# Editing a helical minibinder against a ComA-related protein

A histidine on a β-strand, beside a short loop of glycine, serine and threonine, marked the binding site on this ComA-related protein from Oceanicaulis. The binder was a helical design of 81 residues. Nothing was tested at the bench: all structures and effects on binding were computed predictions.

Target sequence: MNVDQLNARAEGRLAGLVGLEVLEATQTRIRGALVVRPELQAPTGFLHTATIIAMLDTLAGYGAGMNMPDRAIGFTTIEVSSSFFGTAREGRVIGEAVPIHRGSTTQVWSANCWREGDNKEIAVFRCTQMVLYPQRRGDHKED

Starting binder: SRLIRFLRRVGEQVDPADEVDGEDDRILEQAFVRMARADPERLERHFRALLERIAGSEELMPAMYRAARRVARRLEREEAQ

Co-folded model of the target and the binder:
């Protein structure tokens, strides 16, 4: 799945709501950007930490989706950790996700983001996903 | 503890043919241990729900059984310290 396909599937979903645009998508790096706007801010005018998490979790999820093992049908995120060192009031924020571990039953992705204007890092992020597989074929039939 | 007894019981289902000790097992163990430290009652409920959701998965069920055993052993060691 390429950048255009990832951006198209964001329409009507959380990634589209926050305005995340994927800029690069490979098996080992997902990079994206969003523009700060009032709907993404806390009352202080700072970019909401929930917005940052939505951005970075989405980039990590795209990375996991590009690295699904054979027979896998998806993944579910079981743990997220993030630390915030700064924020943004305006302009573009760039995020990047890279893999730490791409296993058969788990994946771990790291991500961070920074203000485009001065390259100041504002957050780091890590998540653990469990890779999902179908139930044994002989036990169920799809109609 | 109740959580440890539950996890031991689940871990008894590990099949010797499914024995592995890999990075996946370490990652699952660490994630579940962190959850157990935060709220052991919630971990038990979520672990049960995960087992029901993935029932019959040839890839995930053995990994969850091994994870239960690994977490139980680790929590037992920590209580002994």
């Amino acid at each position: 799945m390429n950048v255009d396909q990832l951006n198209a599937r964001a329409e009507g979903r959380l990634a589209g709501l926050v305005g995340l645009e994927v800029l690069e998508a490979t098996q080992t790096r997902i990079r994206g950007a969003l523009v700060v706007r009032p709907e993404l801010q806390a009352p202080t005018g700072f970019l909401h930490t929930a917005t940052i998490i939505a951005m970075l979790d989405t980039l990590a999820g795209y990375g996991a989706g590009m690295n699904m093992p054979d027979r896998a049908i998806g993944f579910t995120t079981i743990e997220v950790s993030s630390s915030f060192f700064g924020t943004a009031r305006e302009g573009r924020v760039i995020g990047e996700a890279v893999p730490i571990h791409r296993g058969s039953t788990t994946q771990v992705w790291s991500a961070n983001c920074w203000r485009e204007g001065d390259n100041k890092e504002i957050a780091v992020f890590r998540c653990t996903q469990m890779v999902l597989y179908p139930q044994r074929r002989g036990d169920h039939k799809e109609d | 503890s109740r959580l440890i007894r539950f996890l031991r019981r689940v871990g008894e289902q590990v099949d010797p043919a499914d024995e592995v000790d890999g990075e996946d097992d370490r990652i699952l163990e660490q994630a579940f241990v962190r959850m157990a430290r935060a709220d052991p009652e919630r971990l038990e409920r979520h672990f049960r729900a995960l087992l029901e959701r993935i029932a019959g998965s040839e890839e995930l069920m053995p990994a969850m059984y091994r994870a239960a055993r690994r977490v139980a052993r680790r929590l037992e060691r920590e209580e002994a310290q």

In the starting model, binder helix 2 lay across the target's strands from H101 to E79, while helices 3 and 4 and their connecting loop met the target's M130 to R136 stretch. Each step made one edit to the running best binder.

## 1. L43F

Binder L43, in helix 3, had no steady contact with the target. In terms of binding, L43F presumably made the design superior to the starting one, and it was carried forward. F43 made no steady contact either, so the interface did not explain the gain. The larger ring may have improved the binder's own packing.

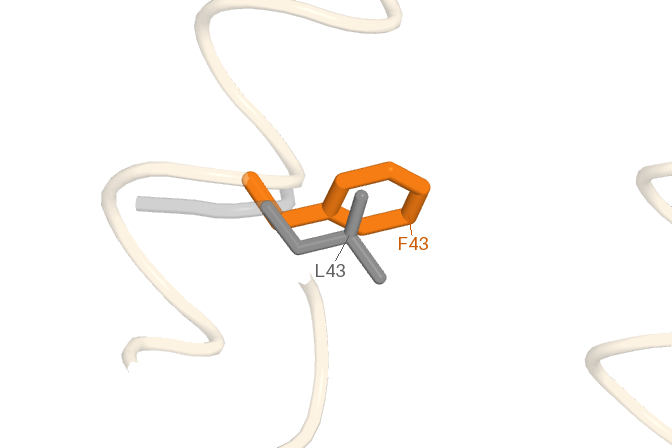
L43F, with the old side chain gray and the new one orange; target residues, blue in the close-ups, are too distant to appear here. Dashes in these pictures mark polar contacts in a single prediction; the description keeps to bonds found in a majority of the models.

## 2. R53L

Binder R53, in helix 3, hydrogen-bonded through its backbone to target Q135. Incorporating R53L was predicted to reduce affinity, and it was dropped. L53 only grazed target T76, L132 and Q135, and the hydrogen bond was gone, although binder L60 gained contact with target M130. Leucine has the same backbone atoms, so the edit probably shifted the end of the helix.

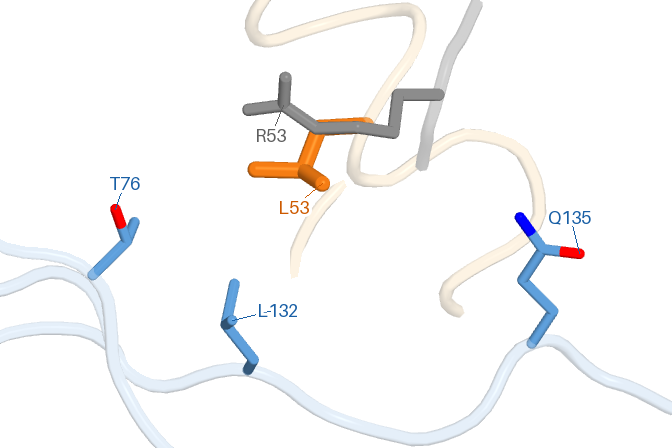
R53L with target T76, L132 and Q135.

## 3. A31M

Binder A31, in helix 2, lightly touched target I78 and E79. For the A31M variant, the computed strength of binding shrank sharply, so alanine stayed. M31 packed against both target residues, but binder M35 lost its contact with I78. The longer side chain may have wedged the helix away from the strand.

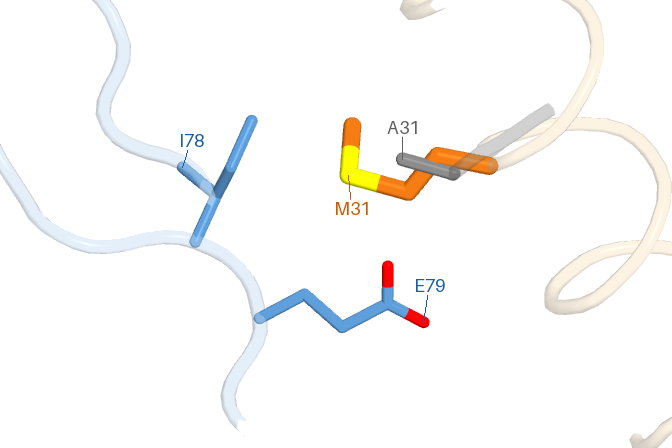
A31M with target I78 and E79.

## 4. A31K

Lysine was tried next in place of binder A31, at the edge of target I78 and E79. Of the running best and the A31K variant, the better predicted binder was the running best, by far. The variant could not be placed confidently on the target. Lysine might in principle pair with E79, but the two edits together suggested too little room for a long side chain.

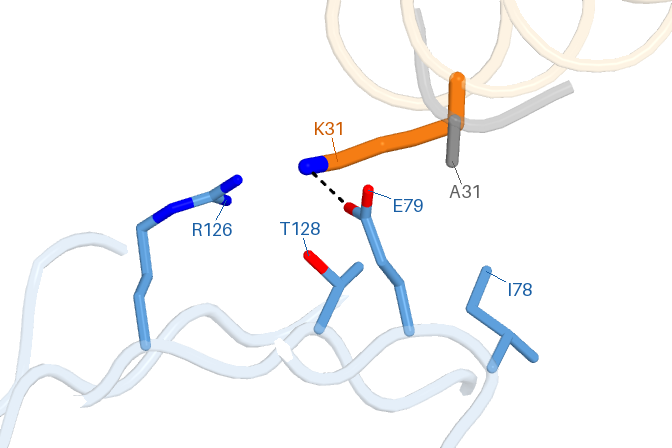
A31K with target I78, E79, R126 and T128.

## 5. S57E

Binder S57, in the loop before helix 4, brushed target Y133 through R136. S57E likely left modelled complex formation about unaffected, and it was not kept. E57 packed on target Y133 and Q135, and binder L60 and A63 gained contacts with target M130 and T105, respectively. However, L60 left target L132, and binder G56 lost its backbone hydrogen bond to target R136. The gains and losses apparently cancelled.

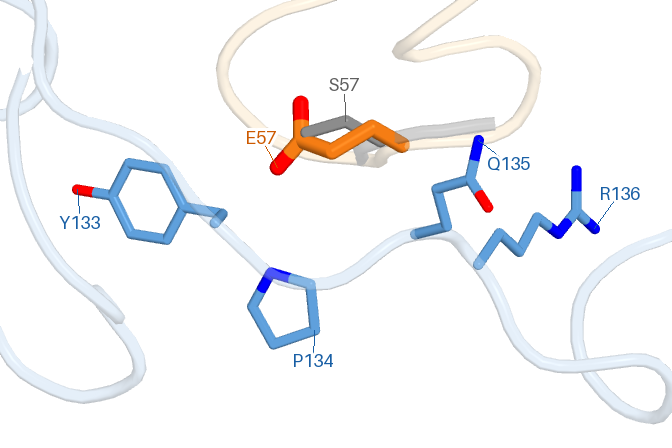
S57E with target Y133, P134, Q135 and R136.

## 6. D24N

Binder D24, in helix 2, hydrogen-bonded to target H101, S104, T105 and T106, including the backbone of the serine and threonines, and packed on G103 and T105. In the computational screen, D24N was predicted to weaken binding greatly, and it was rejected.

N24 kept bonds to H101, T105 and T106, but lost S104, the T105 backbone and the packing. Binder L28 and F32 gained contacts with target M130 and I78, respectively, while binder R34 came near the like-charged target R126. A carboxylate accepts hydrogen bonds at both oxygens, which probably suited this loop's hydroxyl and backbone NH groups better than a neutral amide did.

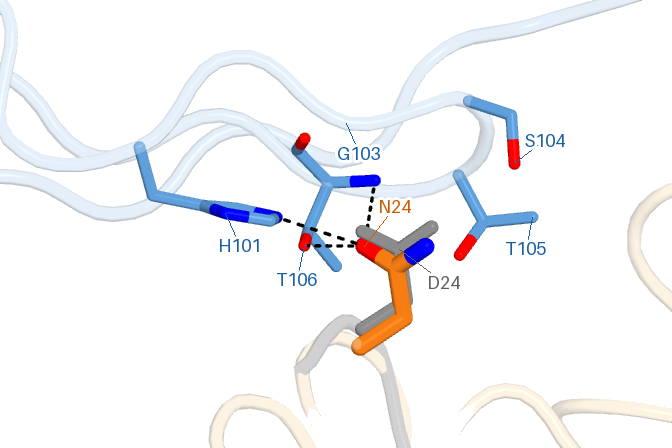
D24N with target H101, G103, S104, T105 and T106.

## 7. R34Y

Binder R34, in helix 2, formed a salt bridge with target E79. In terms of predicted binding, R34Y made the design far inferior to the running best, and arginine stayed. No reliable bound arrangement emerged. Tyrosine cannot supply the positive charge, which may have helped to position this end of the helix.

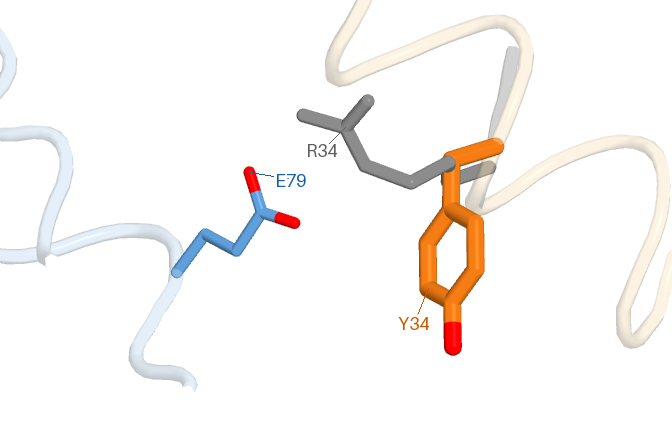
R34Y with target E79.

## 8. L60R

Binder L60, in helix 4, packed on target T105 and L132. Incorporating L60R was expected to cut affinity severely, and it was discarded. The model did not settle on a convincing complex. A long, charged side chain was presumably costly to bury against this largely nonpolar patch.

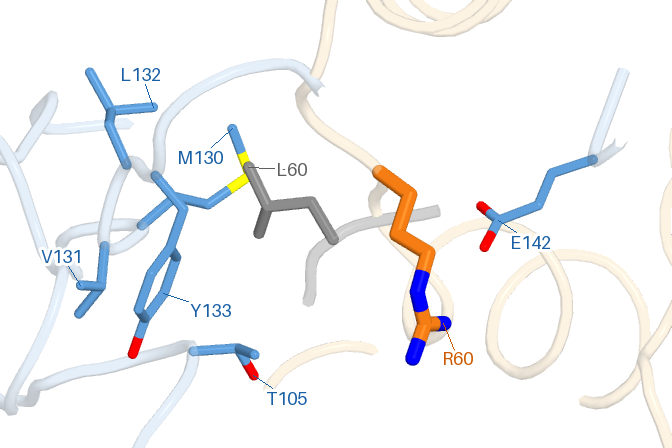
L60R laid onto the earlier design's pose, with target T105, M130, V131, L132, Y133 and E142.

## 9. L28V

Binder L28, in helix 2, rested on target T106. For the L28V variant, predicted binding strength fell steeply, so the running best stood. How the variant would sit on the target remained uncertain. Valine is shorter than leucine and branches at the β-carbon, so it may have both reached less far and suited the helix less well.

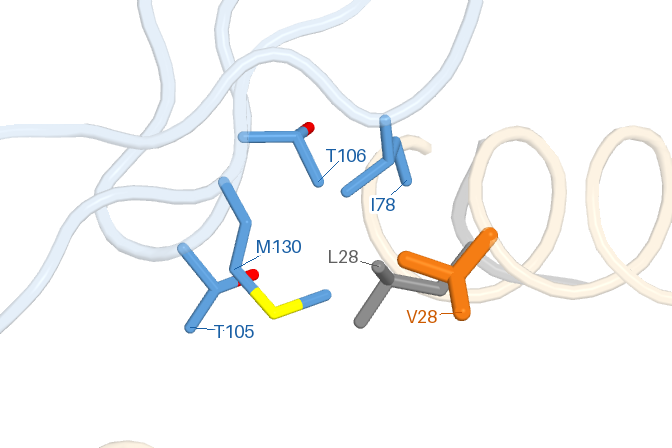
L28V with target I78, T105, T106 and M130.

## 10. Y65L

Binder Y65, in helix 4, had no lasting contact with the target. Of the running best and the Y65L variant, the better predicted binder was the variant, making L43F+Y65L the running best. L65 also stayed off the target, but binder L60 gained packing on target M130, and binder A63 on target T105. Helix 4 may have seated differently, though the same contacts had appeared in step 5 without a net benefit.

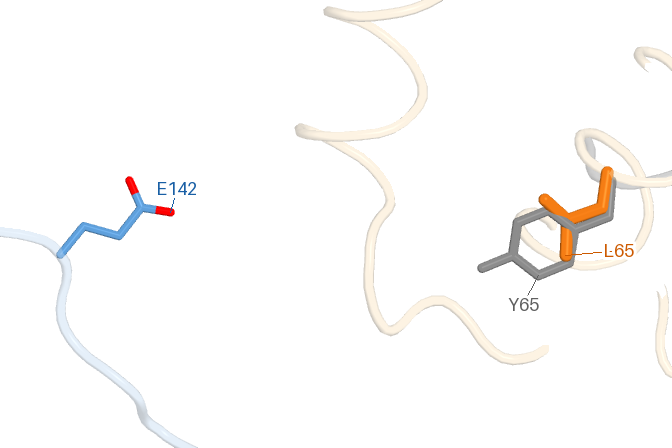
Y65L with target E142.

## 11. L28I

Isoleucine was then tried in place of binder L28, which lay against target T106. L28I likely disfavored complex formation strongly in the model, and it was dropped. I28 still packed on T106, while binder L60 gained target V131 and binder A63 lost target T105. Since isoleucine and leucine have the same size, shape was the likelier cause, with β-branching common to this edit and L28V.

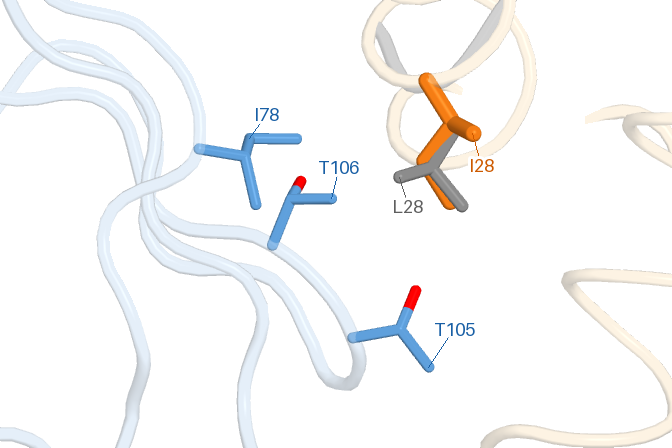
L28I with target I78, T105 and T106.

## 12. E23Y

Binder E23, in helix 2, packed against target H101. The screen predicted that E23Y would weaken binding substantially, and it was not kept. Y23 still lay on the histidine, but binder A55 lost its backbone hydrogen bond to target Q135, and binder A63 lost target T105. The bulky ring may have tilted the binder enough to disturb these distant contacts.

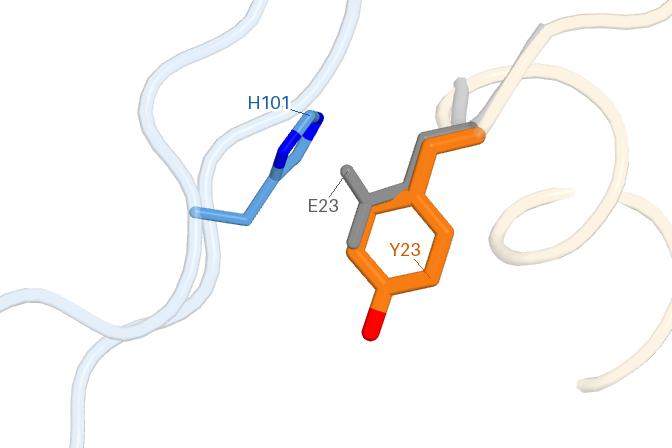
E23Y with target H101.

## 13. E23D

Binder E23, the glutamate against target H101, was next changed to aspartate. In terms of computed binding, E23D made the design inferior to the running best, so glutamate stayed. D23 scarcely reached H101. With the charge preserved, the shorter side chain was the probable cause.

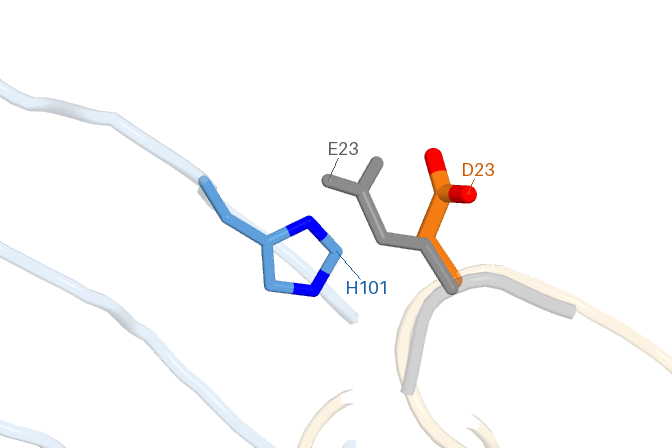
E23D with target H101.

## 14. E23K

Lysine then replaced binder E23 beside target H101. Incorporating E23K was predicted to lower affinity, and it was set aside. K23 still packed on H101, so the contacts alone did not explain the loss. Taken together, the edits here suggested that both glutamate's reach and its negative charge mattered.

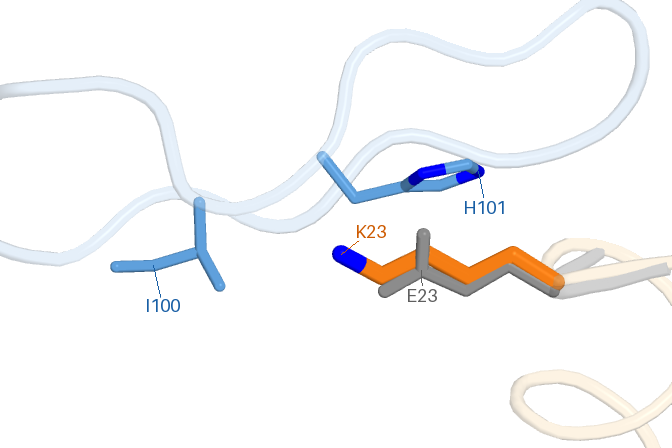
E23K with target I100 and H101.

## 15. L28F

Binder L28, packed on target T106, was changed to phenylalanine. For the L28F variant, the modelled strength of binding grew, and L43F+Y65L+L28F became the running best.

F28 spread across target I78, T105, T106 and M130, and binder D24 gained packing on T106. Binder A55 lost its bond to target Q135, and binder E58 lost its packing and salt bridge with target R136. The flat ring, free of β-branching, probably filled space that leucine had left open, outweighing those losses at the rim.

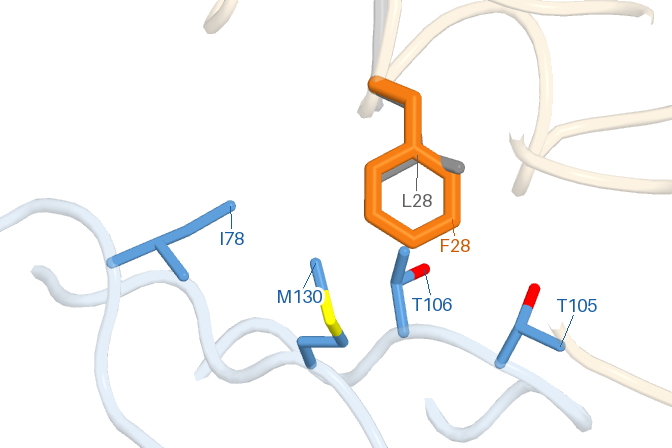
L28F with target I78, T105, T106 and M130.

## 16. A63N

Binder A63, in helix 4, now made only slight contact with target T105. Of the running best and the A63N variant, the running best was predicted to bind much better, and it was retained. N63 hydrogen-bonded to T105 and packed on it. Binder E58 regained packing on target R136, but binder L60 traded target L132 for Y133. That shift, with asparagine's low helix propensity, may have cost more than the new bond returned.

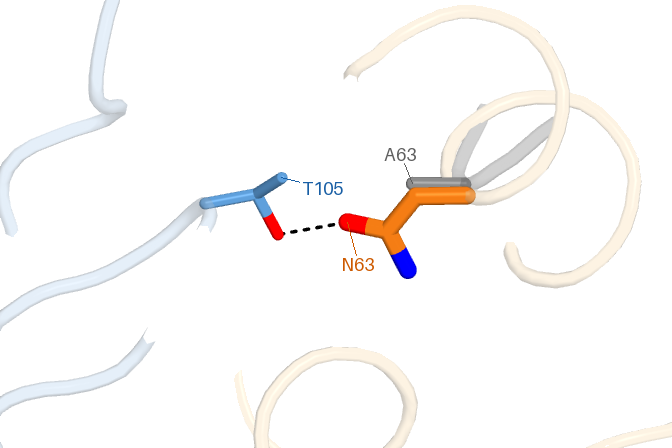
A63N with target T105.

## 17. A63H

Histidine was also tried in place of binder A63, just touching target T105. A63H likely disfavored the modelled complex, and alanine stayed. H63 packed on T105 and hydrogen-bonded to it, while binder A55 and E58 recovered their interactions with target Q135 and R136, respectively. These gains did not explain the outcome. As with asparagine, partly burying a polar group and giving up a good helix former may have been the cost.

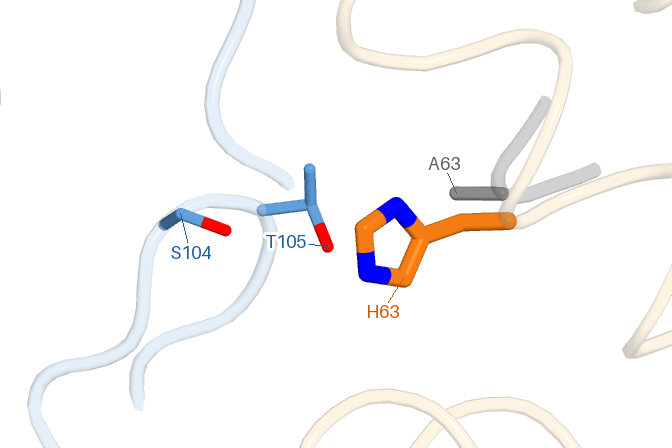
A63H with target S104 and T105.

## The resulting design

The best design overall was L43F+Y65L+L28F. It was predicted to bind far better than the start, with a confidently modelled interface.

Final binder: SRLIRFLRRVGEQVDPADEVDGEDDRIFEQAFVRMARADPERFERHFRALLERIAGSEELMPAMLRAARRVARRLEREEAQ

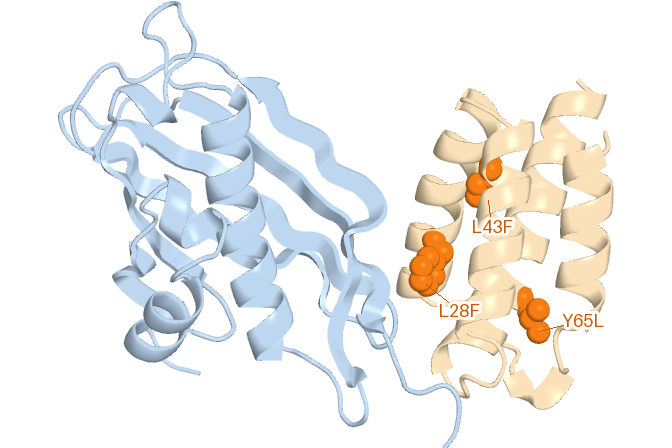
The whole final complex, with the target pale blue, the binder pale orange and the side chains that differ from the start as orange spheres.

## What the predictions favored for this target

The predictions favored a helix 2 anchored by aspartate at binder position 24, bonded to target H101 and S104 through T106. They preferred glutamate at 23 against H101, phenylalanine at 28 over target I78, T105, T106 and M130, and arginine at 34 paired with target E79. Binder I27, M35 and L50 added nonpolar packing but were never varied.

Further along the binder, the models favored leucine at 60 against target T105, M130 and L132, and arginine at 53, whose backbone bonded to target Q135. Binder E58 and E59, both untested, ended in salt bridges with target R137 and R71, respectively. Binder F43 and L65 helped without steady target contact.

The predictions argued against neutralizing binder position 24 or 34, β-branching at 28, and a positive charge at 60. They also favored keeping alanine at 31 and 63, where larger side chains could add contacts yet still lowered predicted binding.